Side-chain requirements of a nanobody against a bacterial iron transport protein

The starting design was a 112-residue nanobody (VHH) seated against a helix and the neighbouring strand of its target, the substrate-binding protein of a bacterial iron complex transport system. Nothing was tested at the bench: all structures and all effects on binding were model predictions.

Target sequence, possibly a single domain of the protein: MKIEKYAFGRMTVSGSTFTSDVVIFPERIRSPWWREEGHLLQLKDIEDILEYRPEALVIGTGYYGQMRVDPEVIEKLRDLNIDYYIQDSRKGMDIYNSLDTERKVGAFHLTC

Starting nanobody: EVQLVESGGGLVQAGGSLRLSCVASGISVSSLNVAWYRQPPGNERDWVATILKRNKGYADSVKGRFTVSRDNAKNTLYLQMNSLEPEDTATYYCWDVSRSIWGQGTLVTVSS

Predicted complex (target, then binder):
Amino acid sequence: MKIEKYAFGRMTVSGSTFTSDVVIFPERIRSPWWREEGHLLQLKDIEDILEYRPEALVIGTGYYGQMRVDPEVIEKLRDLNIDYYIQDSRKGMDIYNSLDTERKVGAFHLTC
Amino acid sequence: EVQLVESGGGLVQAGGSLRLSCVASGISVSSLNVAWYRQPPGNERDWVATILKRNKGYADSVKGRFTVSRDNAKNTLYLQMNSLEPEDTATYYCWDVSRSIWGQGTLVTVSS
């Protein structure tokens, strides 16, 4: 999977364009990606990601970086020895596309 | 008090090579997730390469020509740039992904 374009509220991944938040797995894309609290990422929001157990996870916190990440998420990722990157979604795109591992996941908030 | 200082920039002819250094202080480079970015004259910063604890990644425009590495003994990260093109002209920065700390940059000019 490759992120081809990102603008506020819109992301093109491997030829498909999404206008809702996305989780990019190596061979599938989950969209919409709903969270109970739209600007707070909690453990329950990433259960499928944790089950997959990626080598690397990029968390895009929105175009302006407004989504917060619950400390419990960070603790869990560390405990599972998952390499993680928390950045606004513009820099998150750069990091995601740069990763040379096939076992990468990107979870992106597309708006604020 | 983590600091990153780039060096090794200069003027080089197309087809030439340079090695950039990013010297870390306040933290061991073995613990760092670092990305190299470049800012061409009059443009935004573009991602170049990432070096992580377990893997590396490269932008398509530099893949096969640029290589990132660590030297733990010198607490230094390197960006080896081969087969340089005029389009590689930019100020190059190293960036601590986790702490969002930038170096001051080093200028690379590639003449045709």

Residues are numbered sequentially along each chain, without an antibody numbering scheme. The nanobody met the target helix partly through its framework, with Tyr37 hydrogen-bonded to target Asp94 and Trp47 resting on target Asp94 and Ser98. Framework Asp60 formed a salt bridge with target Lys2. In CDR2, Thr50 packed against and hydrogen-bonded to target Ser98, Leu52 lay on target Tyr85 and Leu99, and Arg54 paired with target Asp83. In CDR3, Trp95 covered target Gln87 and Lys91, while Val97 touched target Ile95 and made a backbone hydrogen bond to Gln87.

Each candidate was built from, and compared with, the best design so far, here called the template.

1. Carrying Ser100Leu, the nanobody was predicted to bind more weakly than the template. The original CDR3 serine only grazed Gln87 on the target strand, and with leucine the model found no reliable pose. A larger, nonpolar side chain may have been a poor neighbour for the glutamine amide, although there were no new contacts from which to judge. The edit was discarded.

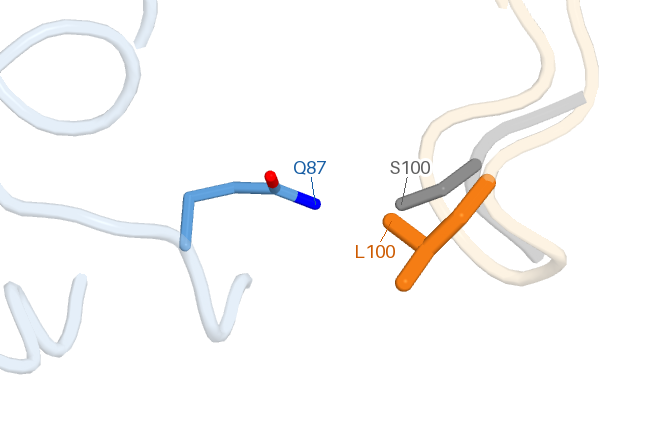
Ser100Leu near target Gln87, with the variant laid onto the earlier design's pose, the old side chain in gray, the new one in orange and target residues in blue. Dashes in these pictures mark polar contacts in a single prediction; the text follows the consensus of the predictions, so the two can differ.

2. Asn55Gly was strongly favorable for predicted binding. The CDR2 asparagine had brushed target Leu99 and Thr101, and the glycine lay just as lightly against target Ser98 and Asp100. The substantial changes occurred around it: binder Lys53 gained a salt bridge to target Asp83, Arg54 gained one to target Glu55, and Leu52 shifted its packing from target Tyr85 to Ser98. Glycine takes little room and tolerates unusual backbone angles, which probably let the loop settle with its basic residues facing the target's acidic ones. This candidate became the template.

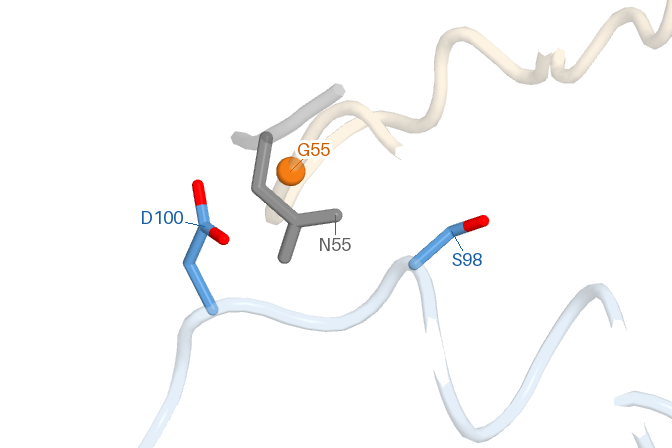
Asn55Gly beside target Ser98 and Asp100, with the old binder laid onto the new pose.

3. For Gly57Glu, the model expected binding to fall sharply. This CDR2 glycine had made only glancing contact with target Ser98, whereas the glutamate pressed against both Asn97 and Ser98 of the target. The added contact brought no salt bridge, so the likely cost was a bulky, charged group crowded against the helix without a partner. Gly57 was retained.

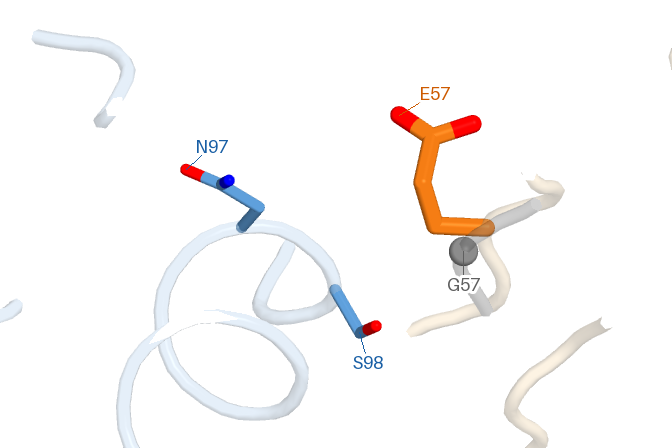
Gly57Glu with target Asn97 and Ser98.

4. With Ser28Asp introduced, predicted binding stayed about the same. Neither serine nor aspartate at this CDR1 position made a lasting contact with the target, so the added negative charge apparently had nothing to act on. The template was left unchanged.

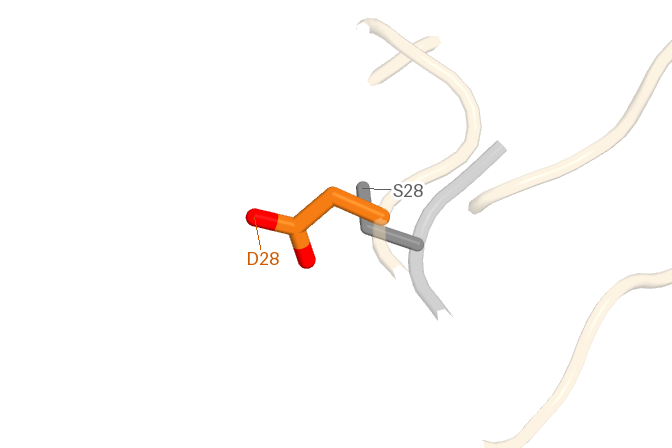
Ser28Asp, with no target residue close enough to be drawn.

5. The computed effect of Leu52Pro was highly unfavorable. In the template, this CDR2 leucine packed on target Ser98 and Leu99, where the helix gives way to a loop; the proline variant could not be placed with confidence. Proline lacks the nonpolar reach of leucine and also restricts the backbone, and either change could have unseated the loop. Leucine was kept.

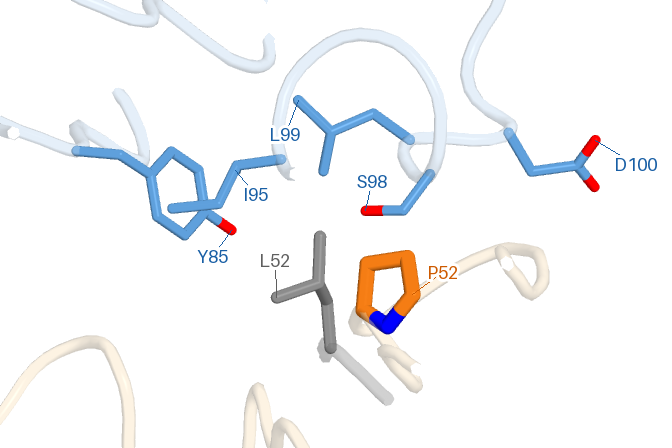
Leu52Pro among target Tyr85, Ile95, Ser98, Leu99 and Asp100.

6. Carrying Gly55Lys, the nanobody formed a far weaker modelled interaction than the template. The light contact of glycine with target Ser98 and Asp100 gave way to a complex with no dependable pose. A lysine might seem suited to the nearby aspartate, but any attraction was presumably outweighed by the loss of the space or backbone freedom that glycine provided. The edit was dropped.

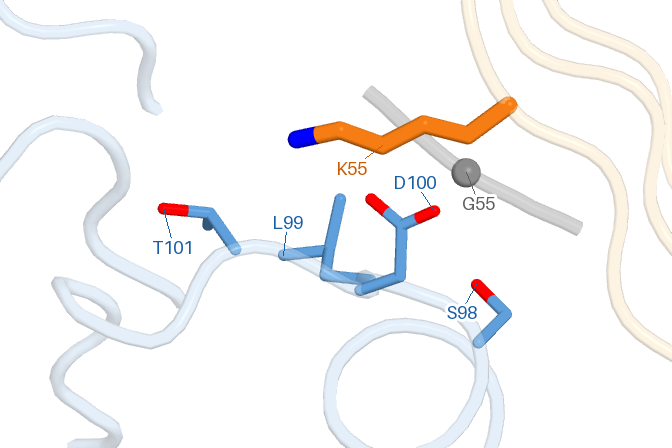
Gly55Lys next to target Ser98, Leu99, Asp100 and Thr101.

7. Val97Thr was very unfavorable for predicted binding. The CDR3 valine had packed on target Ile95 and made a backbone hydrogen bond to target Gln87, and the threonine variant yielded no trustworthy arrangement. The two residues are nearly identical in shape, with a hydroxyl replacing one methyl group. The result therefore suggested that the surface at Ile95 required a nonpolar partner, and valine stayed.

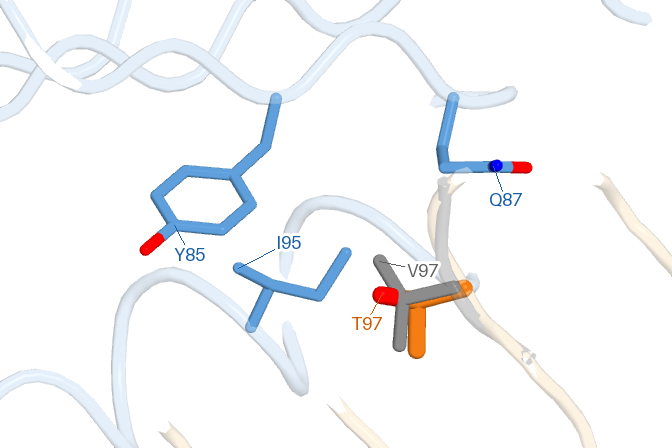
Val97Thr near target Tyr85, Gln87 and Ile95, with the variant laid onto the earlier design's pose.

8. For Leu52Ser, the model expected a steep fall in binding. The leucine's packing on target Ser98 and Leu99 was again replaced by an uncertain pose. Because serine imposes none of proline's backbone restrictions, the two results together pointed to the missing hydrophobic side chain as the common cause. The template stood.

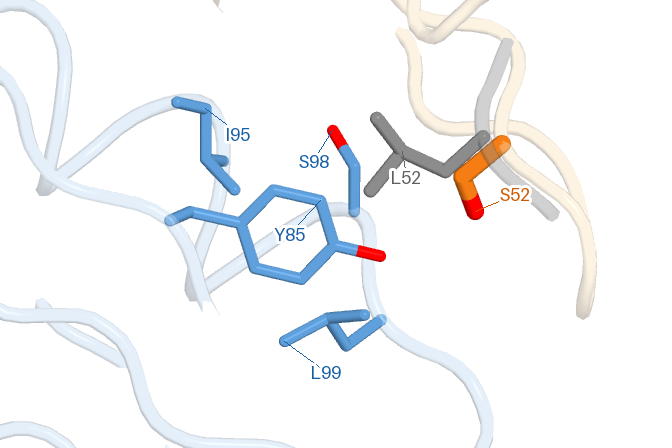
Leu52Ser near target Tyr85, Ile95, Ser98 and Leu99, with the variant laid onto the earlier design's pose.

9. When Lys56Ser and Trp95Asp were introduced together, predicted binding weakened. In CDR2, Ser56 kept the lysine's backbone-to-backbone hydrogen bond with target Ser98. In CDR3, Asp95 exchanged the tryptophan's packing on target Gln87 and Lys91 for a salt bridge with Lys91. Three other contacts disappeared: binder Tyr37 with target Asp94, binder Lys53 with target Asp83, and binder Trp102 with target Lys91. One new charge pair seemingly could not offset these losses, although the cost could not be assigned to either edit alone. Neither was carried forward.

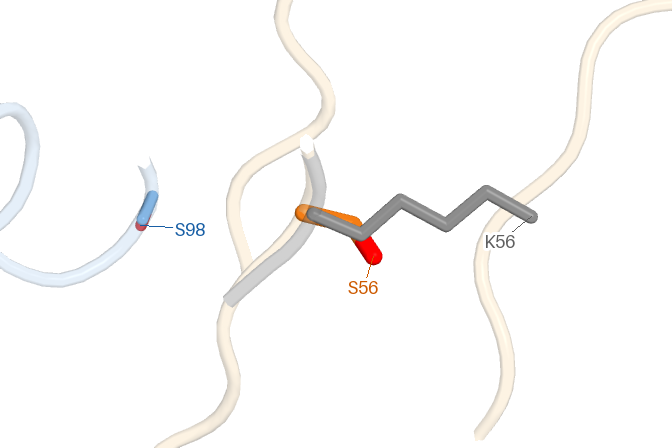
Lys56Ser beside target Ser98.

10. The computed effect of Asn33Asp combined with Ser100Asn was favorable. In CDR1, Asn33 had scarcely reached target Tyr85, whereas Asp33 packed against it and formed a hydrogen bond, as suits a carboxylate beside a tyrosine hydroxyl. In CDR3, Ser100 was hydrogen-bonded to target Gln87 in this template, but Asn100 had no persistent contact. The new bond to Tyr85 was a plausible source of the gain, though neither edit was examined alone. Both entered the template.

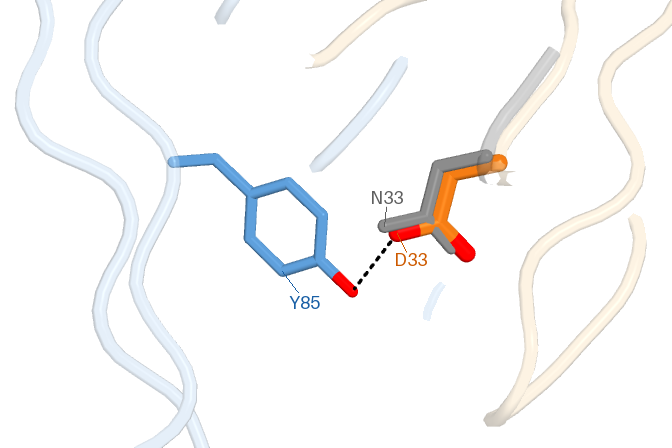
Asn33Asp with target Tyr85.

11. Carrying Trp95Ser, the nanobody was predicted to bind less strongly than the template. The indole ring had spanned target Gln87 and Lys91, while serine made no sustained contact, and the hydrogen bond from binder Tyr37 to target Asp94 was also lost. A broad ring can lie against the aliphatic parts of glutamine and lysine, which serine was probably too short to reach. Tryptophan was retained.

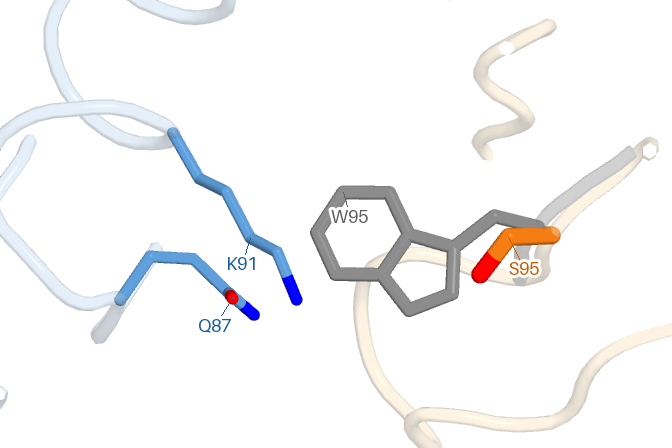
Trp95Ser with target Gln87 and Lys91.

12. Asp33Glu together with Leu52Ser was strongly unfavorable for predicted binding. The template had Asp33 bonded to target Tyr85 and Leu52 packed on target Ser98 and Leu99, but the candidate had no well-defined pose. Leu52Ser had caused a large drop by itself on an earlier template and may have sufficed here, so little could be concluded about glutamate at position 33. Both edits were set aside.

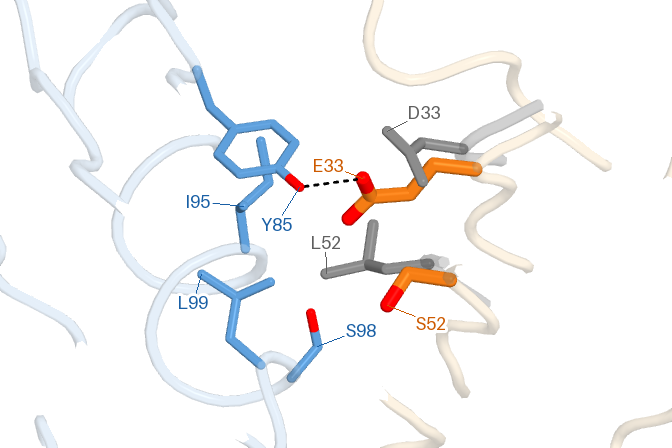
Asp33Glu and Leu52Ser, shown with target Tyr85, Ile95, Ser98 and Leu99.

13. For Trp95Thr, the model expected binding to fall. Like serine, threonine failed to maintain the tryptophan's contacts with target Gln87 and Lys91. No other interaction was lost this time, which strengthened the inference that the ring's own packing mattered. The edit was not adopted.

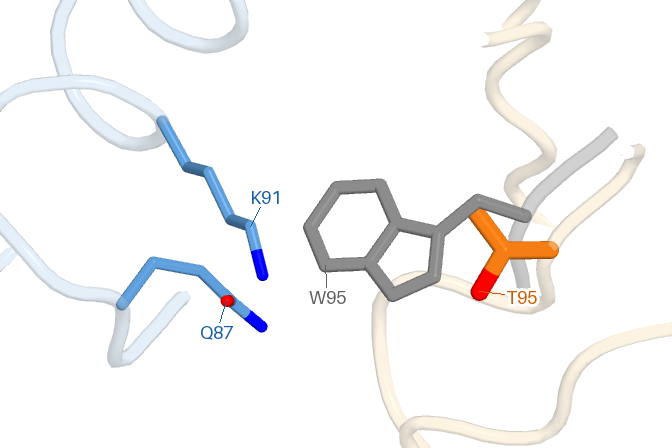
Trp95Thr with target Gln87 and Lys91.

14. Once Leu52Thr was introduced, predicted binding weakened greatly. Threonine still touched target Leu99 but no longer packed on target Ser98, and binder Lys56 lost its backbone hydrogen bond to that serine. Leucine thus appeared both to cover the surface and to hold the adjoining CDR2 backbone in position, which a shorter, polar residue could not do. Leu52 remained.

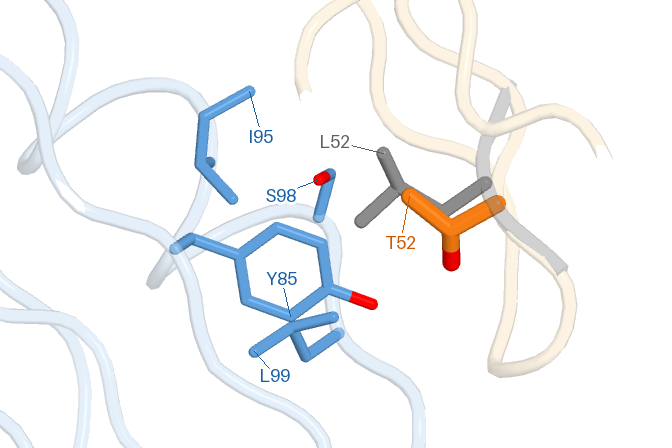
Leu52Thr among target Tyr85, Ile95, Ser98 and Leu99.

15. The computed effect of Gly55Arg was severely unfavorable. Glycine had sat lightly against target Ser98 and Asp100, and with arginine, as with lysine, the model settled on no credible pose. Asparagine, lysine and arginine had all fared much worse than glycine, consistent with a tight turn ill suited to a side chain despite the acidic residues nearby. Glycine was kept.

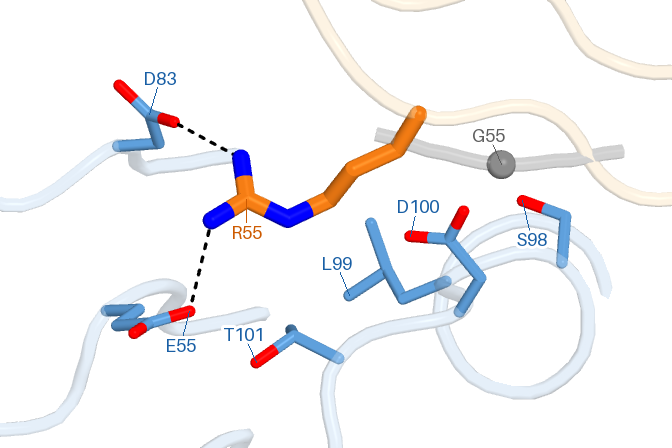
Gly55Arg near target Glu55, Asp83, Ser98, Leu99, Asp100 and Thr101.

16. Carrying Ser98His, the nanobody formed a stronger modelled interaction than the template. The binder's own Ser98, in CDR3, had made no regular contact, whereas histidine packed on target Tyr85. Binder Asn100 also gained a hydrogen bond to target Gln87. The imidazole ring probably offered the tyrosine a flat surface and steadied CDR3 along the strand. This candidate became the template.

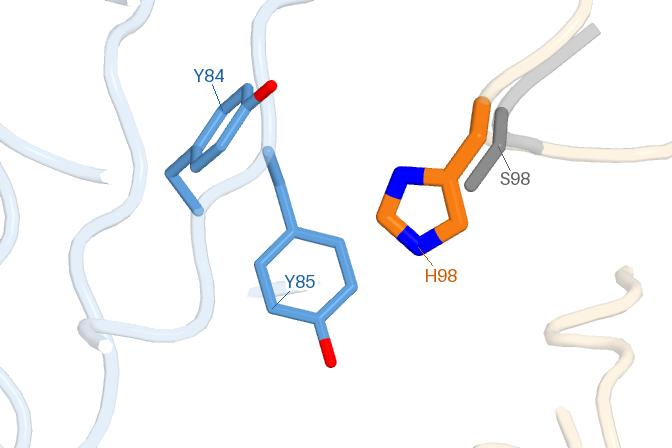
Ser98His with target Tyr84 and Tyr85.

17. Leu52Gly was unfavorable for predicted binding. Glycine retained none of the leucine's packing on target Ser98 and Leu99, and the hydrogen bonds from binder Lys56 to target Ser98 and from binder Asn100 to target Gln87 were lost. New packing appeared for binder Tyr37, Trp47 and Lys53, on target Asp94, Ser98 and Asp83 respectively. This rearrangement may have made the decline milder than with other replacements of Leu52, but the templates differed and the contacts did not settle the question. The edit was discarded.

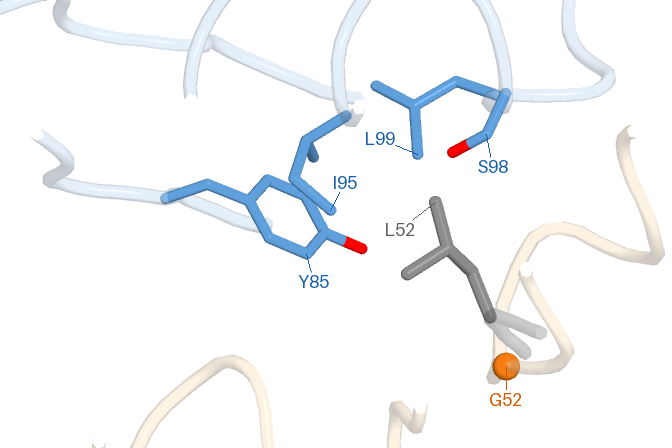
Leu52Gly among target Tyr85, Ile95, Ser98 and Leu99.

The best design overall was candidate 16, which combined Asn33Asp, Asn55Gly, Ser98His and Ser100Asn. It was predicted to bind far better than the starting nanobody, and its interface was modelled with confidence. The bond from Asp33 to target Tyr85 and the salt bridge from Lys53 to target Asp83 were not among its main contacts, and framework Lys63 lay close to the like-charged target Lys2.

Final nanobody: EVQLVESGGGLVQAGGSLRLSCVASGISVSSLDVAWYRQPPGNERDWVATILKRGKGYADSVKGRFTVSRDNAKNTLYLQMNSLEPEDTATYYCWDVHRNIWGQGTLVTVSS

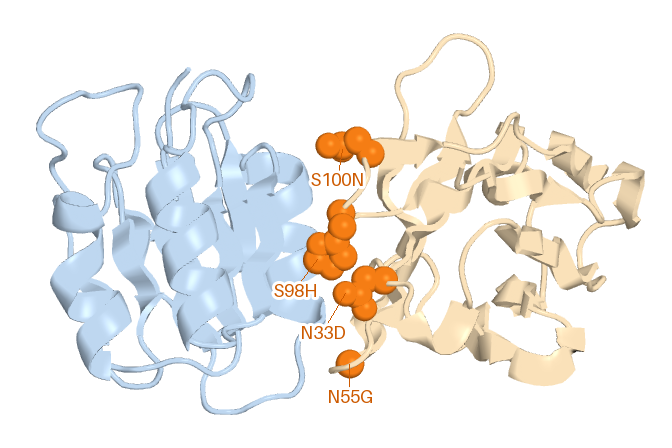
The whole final complex, with the target in pale blue, the binder in pale orange and side chains that differ from the start as orange spheres.

Taken together, the predictions favored a binder that gripped both the target helix and the strand beside it. In CDR2, they favored leucine at position 52 over target Ser98 and Leu99, and glycine at positions 55 and 57. In that arrangement Arg54 paired with target Glu55 and Asp83, while the backbones of Arg54 and Lys56 bonded to target Asp100 and Ser98. In CDR3, they favored a large aromatic residue at 95 against target Gln87 and Lys91, a nonpolar valine at 97 against target Tyr85 and Ile95, and a histidine ring at 98 against Tyr85. Asp33 and Asn100 were supported only as a pair. Framework Tyr37, Trp47 and Trp102, with CDR2 Thr50, completed the contact with the helix but were never varied.

The predictions argued against proline, glycine or small polar residues at binder position 52, long charged side chains at 55 or 57, small polar residues at 95, a hydroxyl at 97 and leucine at 100. Filling an available nonpolar contact and leaving CDR2 room to settle appeared more useful than placing a new charge near an opposite one.